Nanobody design against a Streptantibioticus DUF4913 protein

The target was a DUF4913 domain-containing protein from Streptantibioticus.

Target sequence: MEPAESVETVYPDLPTWVEEHLAKLVQRRLGGSLTWCTQWYRHAEAVSRLNAMWQEWEAAVAEATMSNWWLYHCDPHLNVLMSKDAGPFMACKPGDHRTLEPLPVAESDARLWLGSAFSNPAGD

Starting nanobody, numbered sequentially along the chain: EVQLVESGGGLVQAGESLRLSCAASGSLSNVLLWGWYRQPPGKQREGVAAIYEFGSTRYAESVKGRFAISKANAKNTVYLQMNSLRPEDTAVYYCKVIGLGRRYWGQGTQVTVSS

Predicted starting complex, target first:
Amino acid sequence: MEPAESVETVYPDLPTWVEEHLAKLVQRRLGGSLTWCTQWYRHAEAVSRLNAMWQEWEAAVAEATMSNWWLYHCDPHLNVLMSKDAGPFMACKPGDHRTLEPLPVAESDARLWLGSAFSNPAGD
Amino acid sequence: EVQLVESGGGLVQAGESLRLSCAASGSLSNVLLWGWYRQPPGKQREGVAAIYEFGSTRYAESVKGRFAISKANAKNTVYLQMNSLRPEDTAVYYCKVIGLGRRYWGQGTQVTVSS
């Protein structure tokens, strides 16, 4: 049995919403300061932001709050995603996906996150 | 108030075709989805076909290639062309419309496919 179609949402999943709604709704000139990646799904940040946009879009449909969706969810996320200067797609070109490096981190010192009450007496 | 009126159901033999229609009374703007759902005897309601605001369509796997959904925006009407009908397509068929803050269901039309 295939997974049940979501009767409660307008679109069944994130890829369908992006391909059949968002990509047709947003018609902006690419190039210059704006870019997009045709393989958006290969960018973890993009997937997370687009999924948040989709979930809030579904809520906005149900509640008739679409202007709030544009102002508080769509515009802020698209401004980040489509930024040629700073967004996750900045290294991509049409048909040429490039993954940026993860944020660099060092292993944190566990003592900074644990108080003295969590010190391991046996390890002394 | 908006009412959805389904028509075109009936009794047919396996292999035959039917065309369902669903017309909305009153003005509908900002329709995001027209859908067809069905409830087979003794089973839960299931999705059959949908046509979205920008024209894309989706179909349940069991009806792909046999059913076709279409809409006439000027008439506030959605259609379901059902070809090569099978006994397992027997169900009450419901129309659904989703707009901004509004969801409407029709009362249903019976489709019975005899072998």
């Amino acid at each position: 049995m295939e997974p049940a179609e979501s009767v409660e949402t307008v679109y069944p999943d994130l890829p369908t919403w992006v391909e059949e709604h968002l990509a047709k709704l947003v018609q902006r000139r690419l190039g210059g300061s704006l870019t997009w990646c045709t393989q958006w799904y290969r960018h973890a940040e993009a997937v997370s932001r687009l999924n948040a946009m989709w979930q809030e879009w579904e809520a906005a449909v149900a509640e008739a709050t679409m202007s709030n969706w544009w102002l508080y969810h769509c515009d802020p996320h698209l401004n980040v995603l489509m930024s040629k200067d700073a967004g996750p797609f900045m290294a991509c070109k049409p048909g040429d996906h490039r993954t940026l490096e993860p944020l660099p981190v060092a292993e944190s010192d566990a003592r900074l996150w644990l108080g003295s009450a969590f010190s391991n007496p046996a390890g002394d | 108030e908006v009412q959805l009126v389904e028509s075109g159901g009936g009794l047919v033999q396996a292999g035959e075709s039917l065309r369902l229609s669903c017309a909305a009374s009153g003005s509908l703007s900002n329709v995001l989805l027209w859908g067809w759902y069905r409830q087979p005897p003794g089973k839960q309601r299931e999705g059959v076909a949908a046509i979205y605001e920008f024209g894309s369509t989706r179909y349940a796997e069991s009806v792909k290639g046999r059913f076709a959904i279409s809409k006439a925006n000027a008439k506030n009407t959605v259609y379901l062309q059902m070809n090569s009908l099978r006994p397992e397509d027997t169900a009450v068929y419901y129309c659904k419309v989703i707009g901004l803050g509004r969801r409407y269901w029709g009362q249903g039309t019976q489709v019975t496919v005899s072998s």

All structures and binding outcomes here were computed, and none was tested by experiment.

The first step mutated the nanobody's Ser56 to Arg in CDR2, where the serine had touched and hydrogen-bonded to the target's Glu20. The calculation disfavored the change. Arginine formed a salt bridge with Glu20, but burying a long, flexible side chain may have cost more than the charge pair returned.

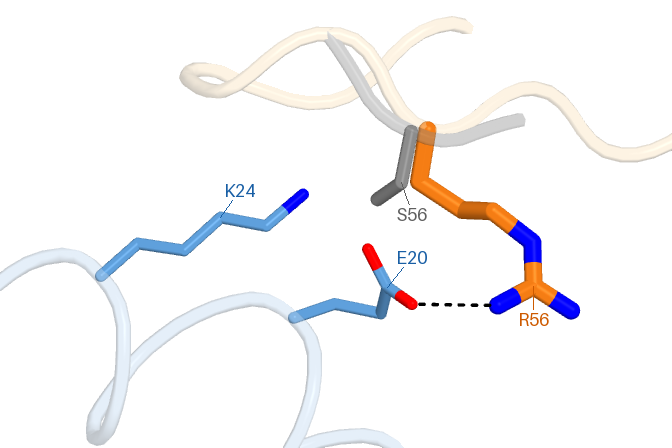
Ser56 to Arg near target Glu20 and Lys24, with the old side chain gray, the new one orange and target residues blue. The close-ups each come from a single predicted structure, whose polar contacts are dashed; the text goes by what most predictions agree on, which may be fewer bonds.

Step 2 combined Leu33 to Lys in CDR1 with Gly99 to Thr in CDR3. The leucine had rested on target Val10, and the glycine had only grazed target Val61. Computed binding went up, and this design became the current lead. Lys33 kept the Val10 contact and added a hydrogen bond to its backbone, Thr99 stayed marginal, and the nanobody's Leu100 reached target Met66. Lysine's hydrocarbon stem and polar tip plausibly suited this loop, although neither mutation was tested alone.

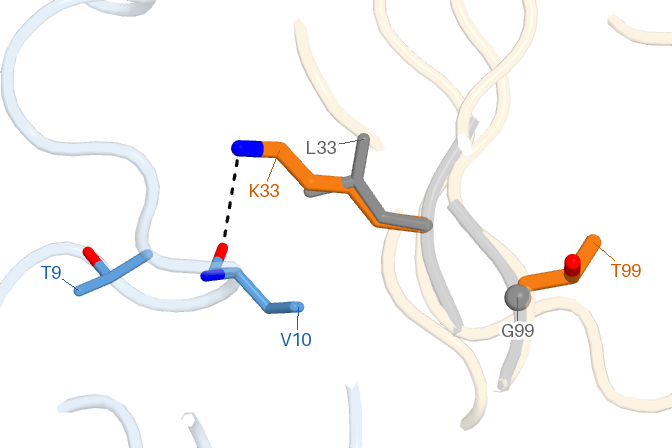
Leu33 to Lys and Gly99 to Thr, with target Thr9 and Val10.

Step 3 changed Leu32 to Lys in CDR1, replacing a side chain that lay against the target's Trp57 and Val61. The variant was predicted to bind more tightly and took over as the current lead. Lysine kept only the Val61 contact, and the nanobody's Tyr52 lost its hydrogen bond to the Val10 backbone, so the contacts did not explain the gain.

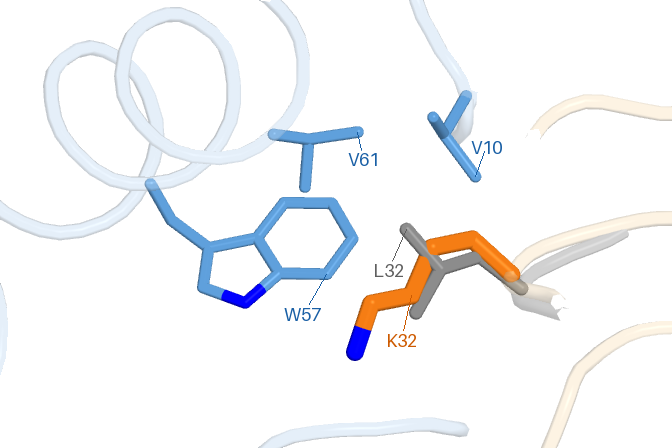
Leu32 to Lys, with target Val10, Trp57 and Val61.

In step 4, Glu53 to Gln in CDR2 accompanied Leu100 to Tyr in CDR3. Glu53 had brushed target His21, while Leu100 had sat against Val61, Ala64 and Met66. The pair underperformed in silico. Gln53 remained peripheral, and Tyr100 kept the packing while hydrogen-bonding to the target backbone from Ala64 to Met66. Those bonds may simply have replaced bonds to water.

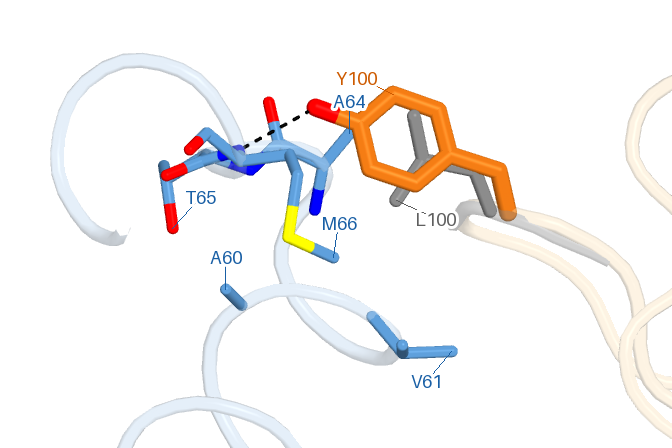
Leu100 to Tyr, with target Ala60, Val61, Ala64, Thr65 and Met66.

Step 5 paired Tyr52 to Leu with Leu100 to Phe. Tyr52, in CDR2, had covered target Val10 and Tyr11, and Leu100 the patch around Ala64. Computed binding fell sharply. Leu52 held Tyr11 but lost Val10, while Phe100 added Thr65 and the nanobody's Arg58 gained a salt bridge with Glu20. Losing the broad tyrosine ring was a plausible cause, though phenylalanine could also have fitted poorly.

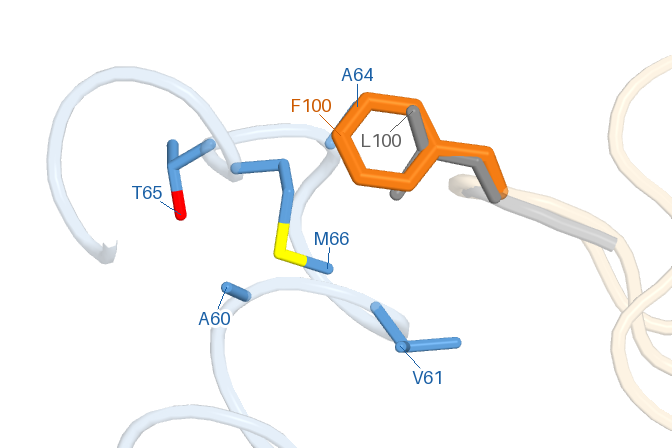
Leu100 to Phe, with target Ala60, Val61, Ala64, Thr65 and Met66.

Step 6 introduced Tyr52 to Lys and Ser56 to Glu, at the residues touching the target's Val10–Tyr11 stretch and Glu20, respectively. This was strongly disfavored by the calculation. Lys52 formed salt bridges with target Glu5 and Glu20 but left Val10. Glu56 paired with target Lys24, yet sat near the like-charged Glu20. The nanobody's Lys33 also traded its Val10 hydrogen bond for polar contacts nearer the target's N-terminus. The new charge pairs apparently could not offset lost packing and repulsion.

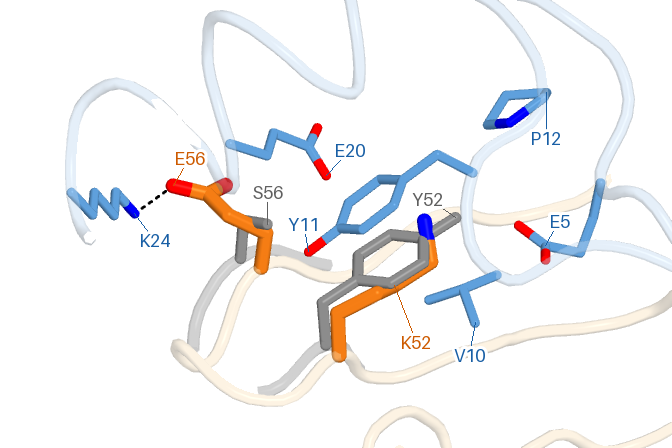
Tyr52 to Lys and Ser56 to Glu, with target residues including Glu5, Val10, Tyr11, Glu20 and Lys24.

Step 7 altered the same contacts with Tyr52 to Met and Ser56 to Arg. The design was predicted to bind more weakly than the current lead. Methionine preserved packing on Val10 and Tyr11, and Arg56 and Arg58 bridged to Glu20, but Arg56 lay close to the positive Lys24 and Lys33 lost its backbone bond. With opposite target charges side by side, either charge at position 56 probably risked repulsion.

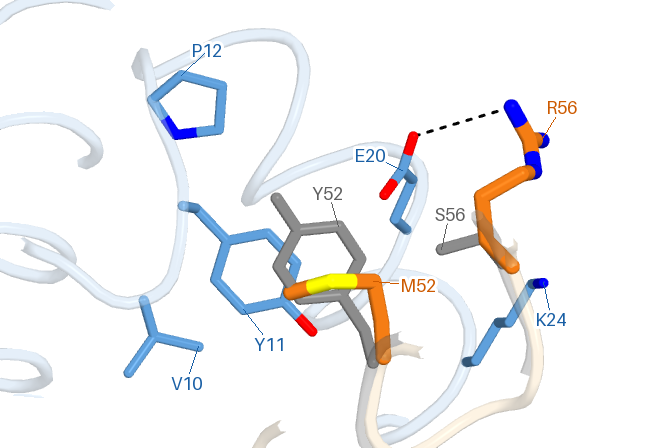
Tyr52 to Met and Ser56 to Arg, with target Val10, Tyr11, Pro12, Glu20 and Lys24.

Step 8 made Leu100 to Gln and Gly101 to Glu in CDR3. Leu100 had covered target Val61, Ala64 and Met66, and Gly101 had formed a backbone-to-backbone hydrogen bond with Val61. The mutations were predicted to destabilize the complex greatly. Glu101 kept that bond and touched Ala64. Gln100 bonded to the backbone of Ala60 and Val61 but gave up packing on Val61 and Met66, suggesting that polar groups were a poor substitute for nonpolar cover.

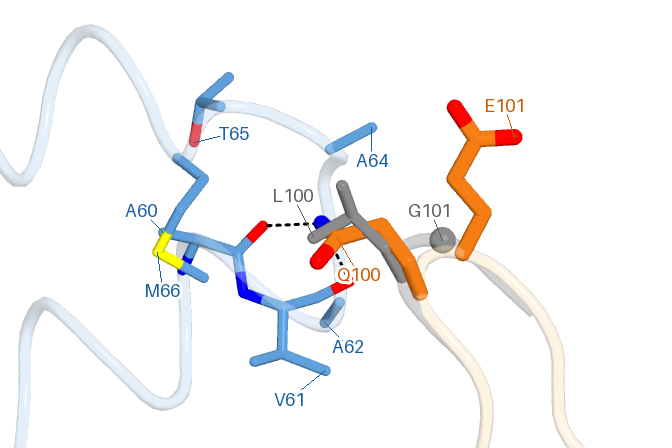
Leu100 to Gln and Gly101 to Glu, with the target's Ala60–Met66 region.

Step 9 tested Phe54 to Glu in CDR2 together with Thr99 to Ser. The phenylalanine had nestled against His21, Lys24 and Leu25 on a target helix, whereas Thr99 had hardly reached Val61. The variant badly underperformed in silico. No reliable binding arrangement emerged, most likely because a charge had replaced a well-packed ring.

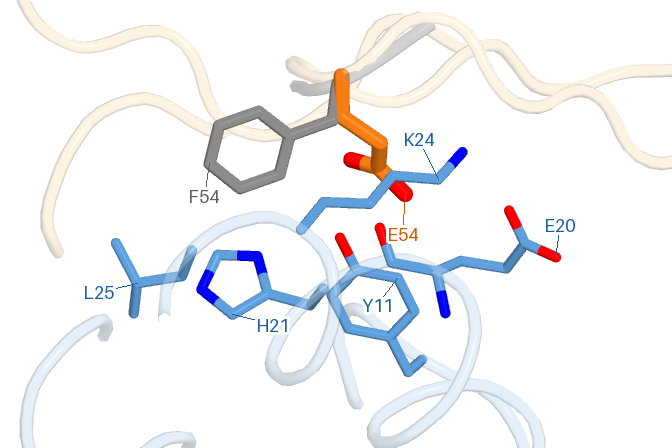
Phe54 to Glu laid onto the current lead's pose, with target Tyr11, Glu20, His21, Lys24 and Leu25.

Step 10 brought Arg58 to Val in CDR2 and Gly101 to Arg. Arg58 had leaned on target Pro12 and hydrogen-bonded to Thr16, and Gly101 had held the Val61 backbone. Computed binding went down. Valine made no lasting target contact. Arg101 kept the backbone bond, bonded to the Glu63 backbone and touched Ala64, but Leu100 slipped off Met66. The losses seemingly outweighed the additions.

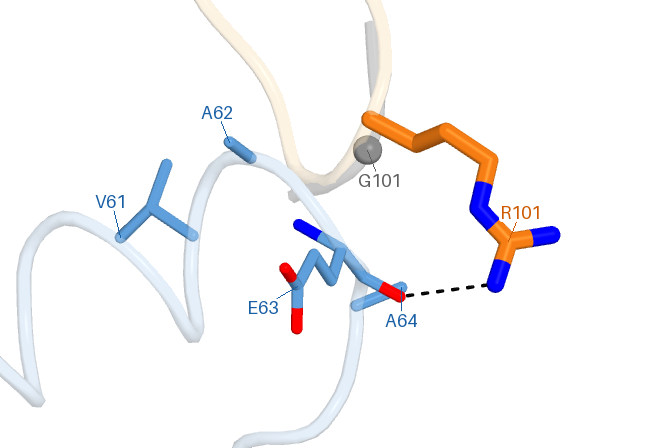
Gly101 to Arg, with target Val61, Ala62, Glu63 and Ala64.

Step 11 combined Lys32 to Arg with Gly101 to Pro. Both original residues had met target Val61, the lysine by packing and the glycine through its backbone. The calculation heavily disfavored the pair and could not place the nanobody with confidence. Proline has no backbone NH to donate and restricts loop shape, making it the likelier cause.

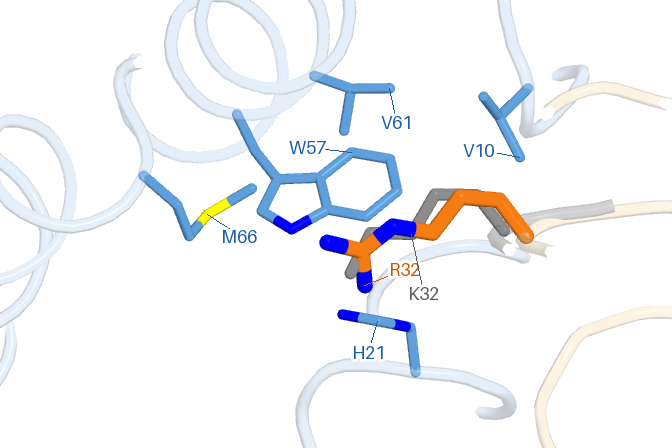
Lys32 to Arg, with target Val10, His21, Trp57, Val61 and Met66.

In step 12, Tyr52 to Ile and Gly101 to Val replaced the ring on target Val10 and Tyr11 and the glycine bonded to Val61. Predicted binding was far weaker, and the model gave no dependable complex. Isoleucine may have covered too little, and branched valine may have strained the CDR3 backbone.

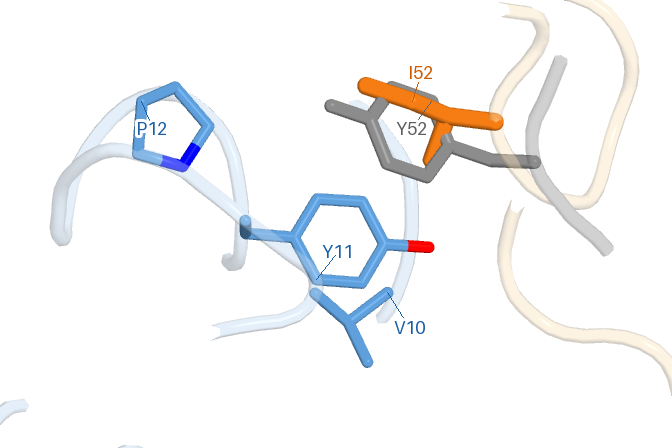
Tyr52 to Ile, with target Val10, Tyr11 and Pro12.

Step 13 joined Phe54 to Pro, at the contact with target His21, Lys24 and Leu25, to Gly101 to Tyr, at the Val61 backbone bond. Computed binding dropped steeply, leaving the docking uncertain. Removing the CDR2 ring or crowding the CDR3 loop could each have been responsible.

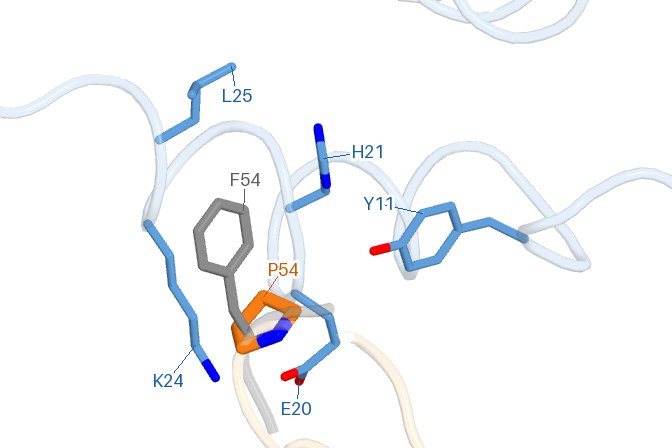
Phe54 to Pro laid onto the current lead's pose, with target Tyr11, Glu20, His21, Lys24 and Leu25.

Step 14 made a single mutation, Leu100 to His, against target Val61, Ala64 and Met66. It was predicted to destabilize the complex. Histidine retained these contacts and hydrogen-bonded to the backbone of Ala60 and Met66. As an isolated change, this was the clearest sign that the patch preferred an aliphatic side chain to extra polar bonds.

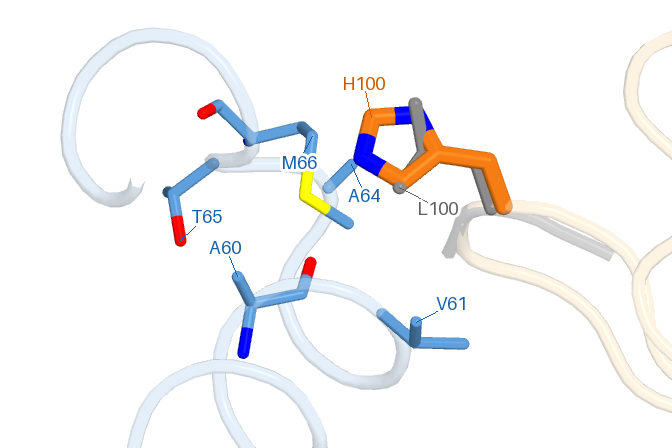
Leu100 to His, with target Ala60, Val61, Ala64, Thr65 and Met66.

Step 15 applied Phe54 to Val and Leu100 to Gly, at the residues packed against the target's His21–Leu25 and Val61–Met66 patches. The variant was predicted to bind much more weakly and had no trustworthy pose. Shrinking both side chains presumably removed too much nonpolar contact.

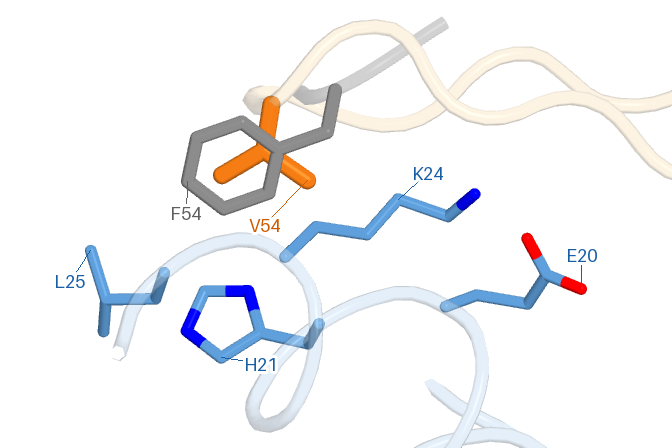
Phe54 to Val, with target Glu20, His21, Lys24 and Leu25.

Step 16 paired Glu53 to Asp with Arg103 to Met in CDR3. Glu53 had skimmed target His21, and Arg103 had hydrogen-bonded to the Glu8 backbone. The design underperformed in silico. Asp53 stayed marginal and Met103 only grazed target Glu5, although Tyr52 regained its Val10 backbone bond. Losing a positively charged hydrogen-bond donor beside this acidic stretch was the likely cost.

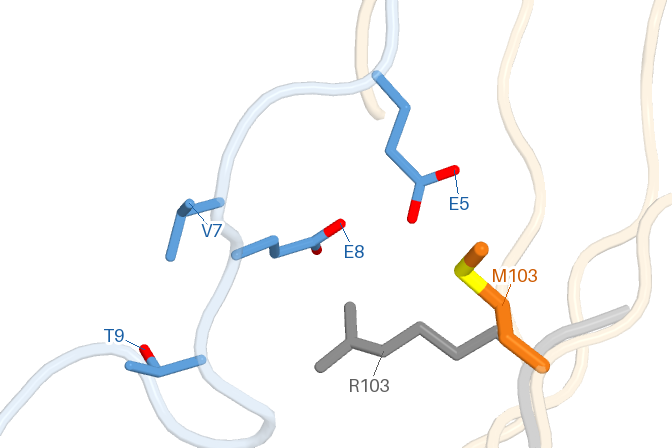
Arg103 to Met, with target Glu5, Val7, Glu8 and Thr9.

Step 17 combined Ala50 to Asp and Ser56 to Gly in CDR2. Ala50 had made no persistent target contact, while Ser56 had hydrogen-bonded to Glu20. The calculation favored the pair, which became the current lead. Asp50 also stayed off the target, Gly56 only brushed Glu20 and Lys24, and Tyr52 gained packing on target Thr16. Removing the serine side chain may have let CDR2 settle closer, but the two mutations were never separated.

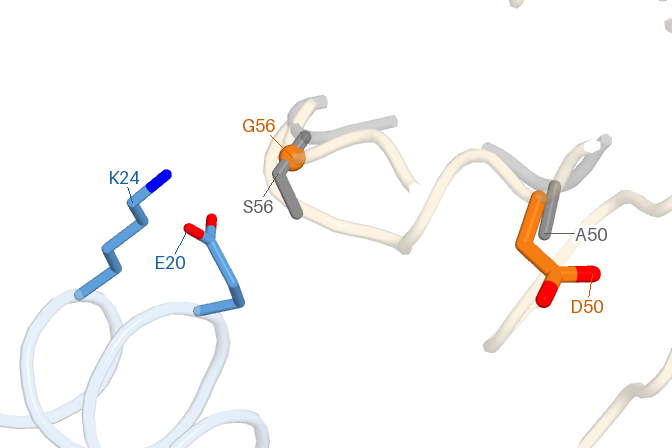
Ser56 to Gly and Ala50 to Asp, with target Glu20 and Lys24.

That design was the best overall, carrying Leu32 to Lys, Leu33 to Lys, Ala50 to Asp, Ser56 to Gly and Gly99 to Thr. It was predicted to bind far more tightly than the starting nanobody, with a confidently modelled interface.

Final sequence: EVQLVESGGGLVQAGESLRLSCAASGSLSNVKKWGWYRQPPGKQREGVADIYEFGGTRYAESVKGRFAISKANAKNTVYLQMNSLRPEDTAVYYCKVITLGRRYWGQGTQVTVSS

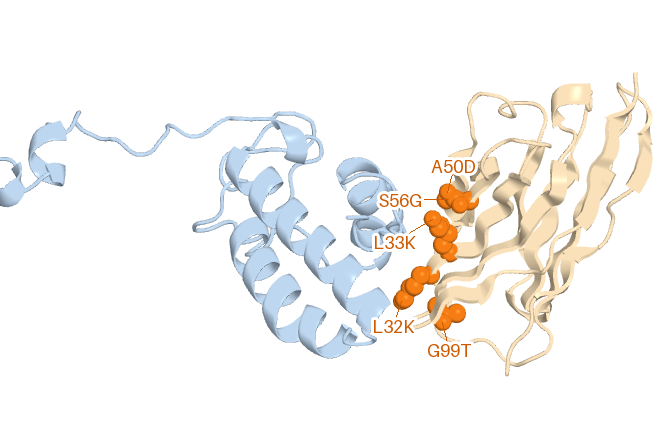
The final complex, with the target pale blue, the nanobody pale orange and side chains that differ from the start as orange spheres.

Overall, the predictions favored an interface built on nonpolar packing: the nanobody's Tyr52 across target Val10, Tyr11, Thr16 and Glu20, Phe54 against His21, Lys24 and Leu25, and Leu100 on Val61, Ala64 and Met66. They also favored keeping Gly101 at the Val61 backbone bond, although this position and the two aromatics were only ever changed in pairs with other mutations.

Around that core, the preferred design placed Lys32, Lys33 and Ile98 on target Val10, and Arg58 on Pro12. Target Glu8 took a salt bridge from Lys96, a hydrogen bond from framework Tyr37 and a backbone bond from Arg103. The calculations argued against charged side chains at position 56, where small residues fared best, against polar or aromatic replacements for Leu100, and against giving up packing for additional hydrogen bonds or salt bridges at these core positions.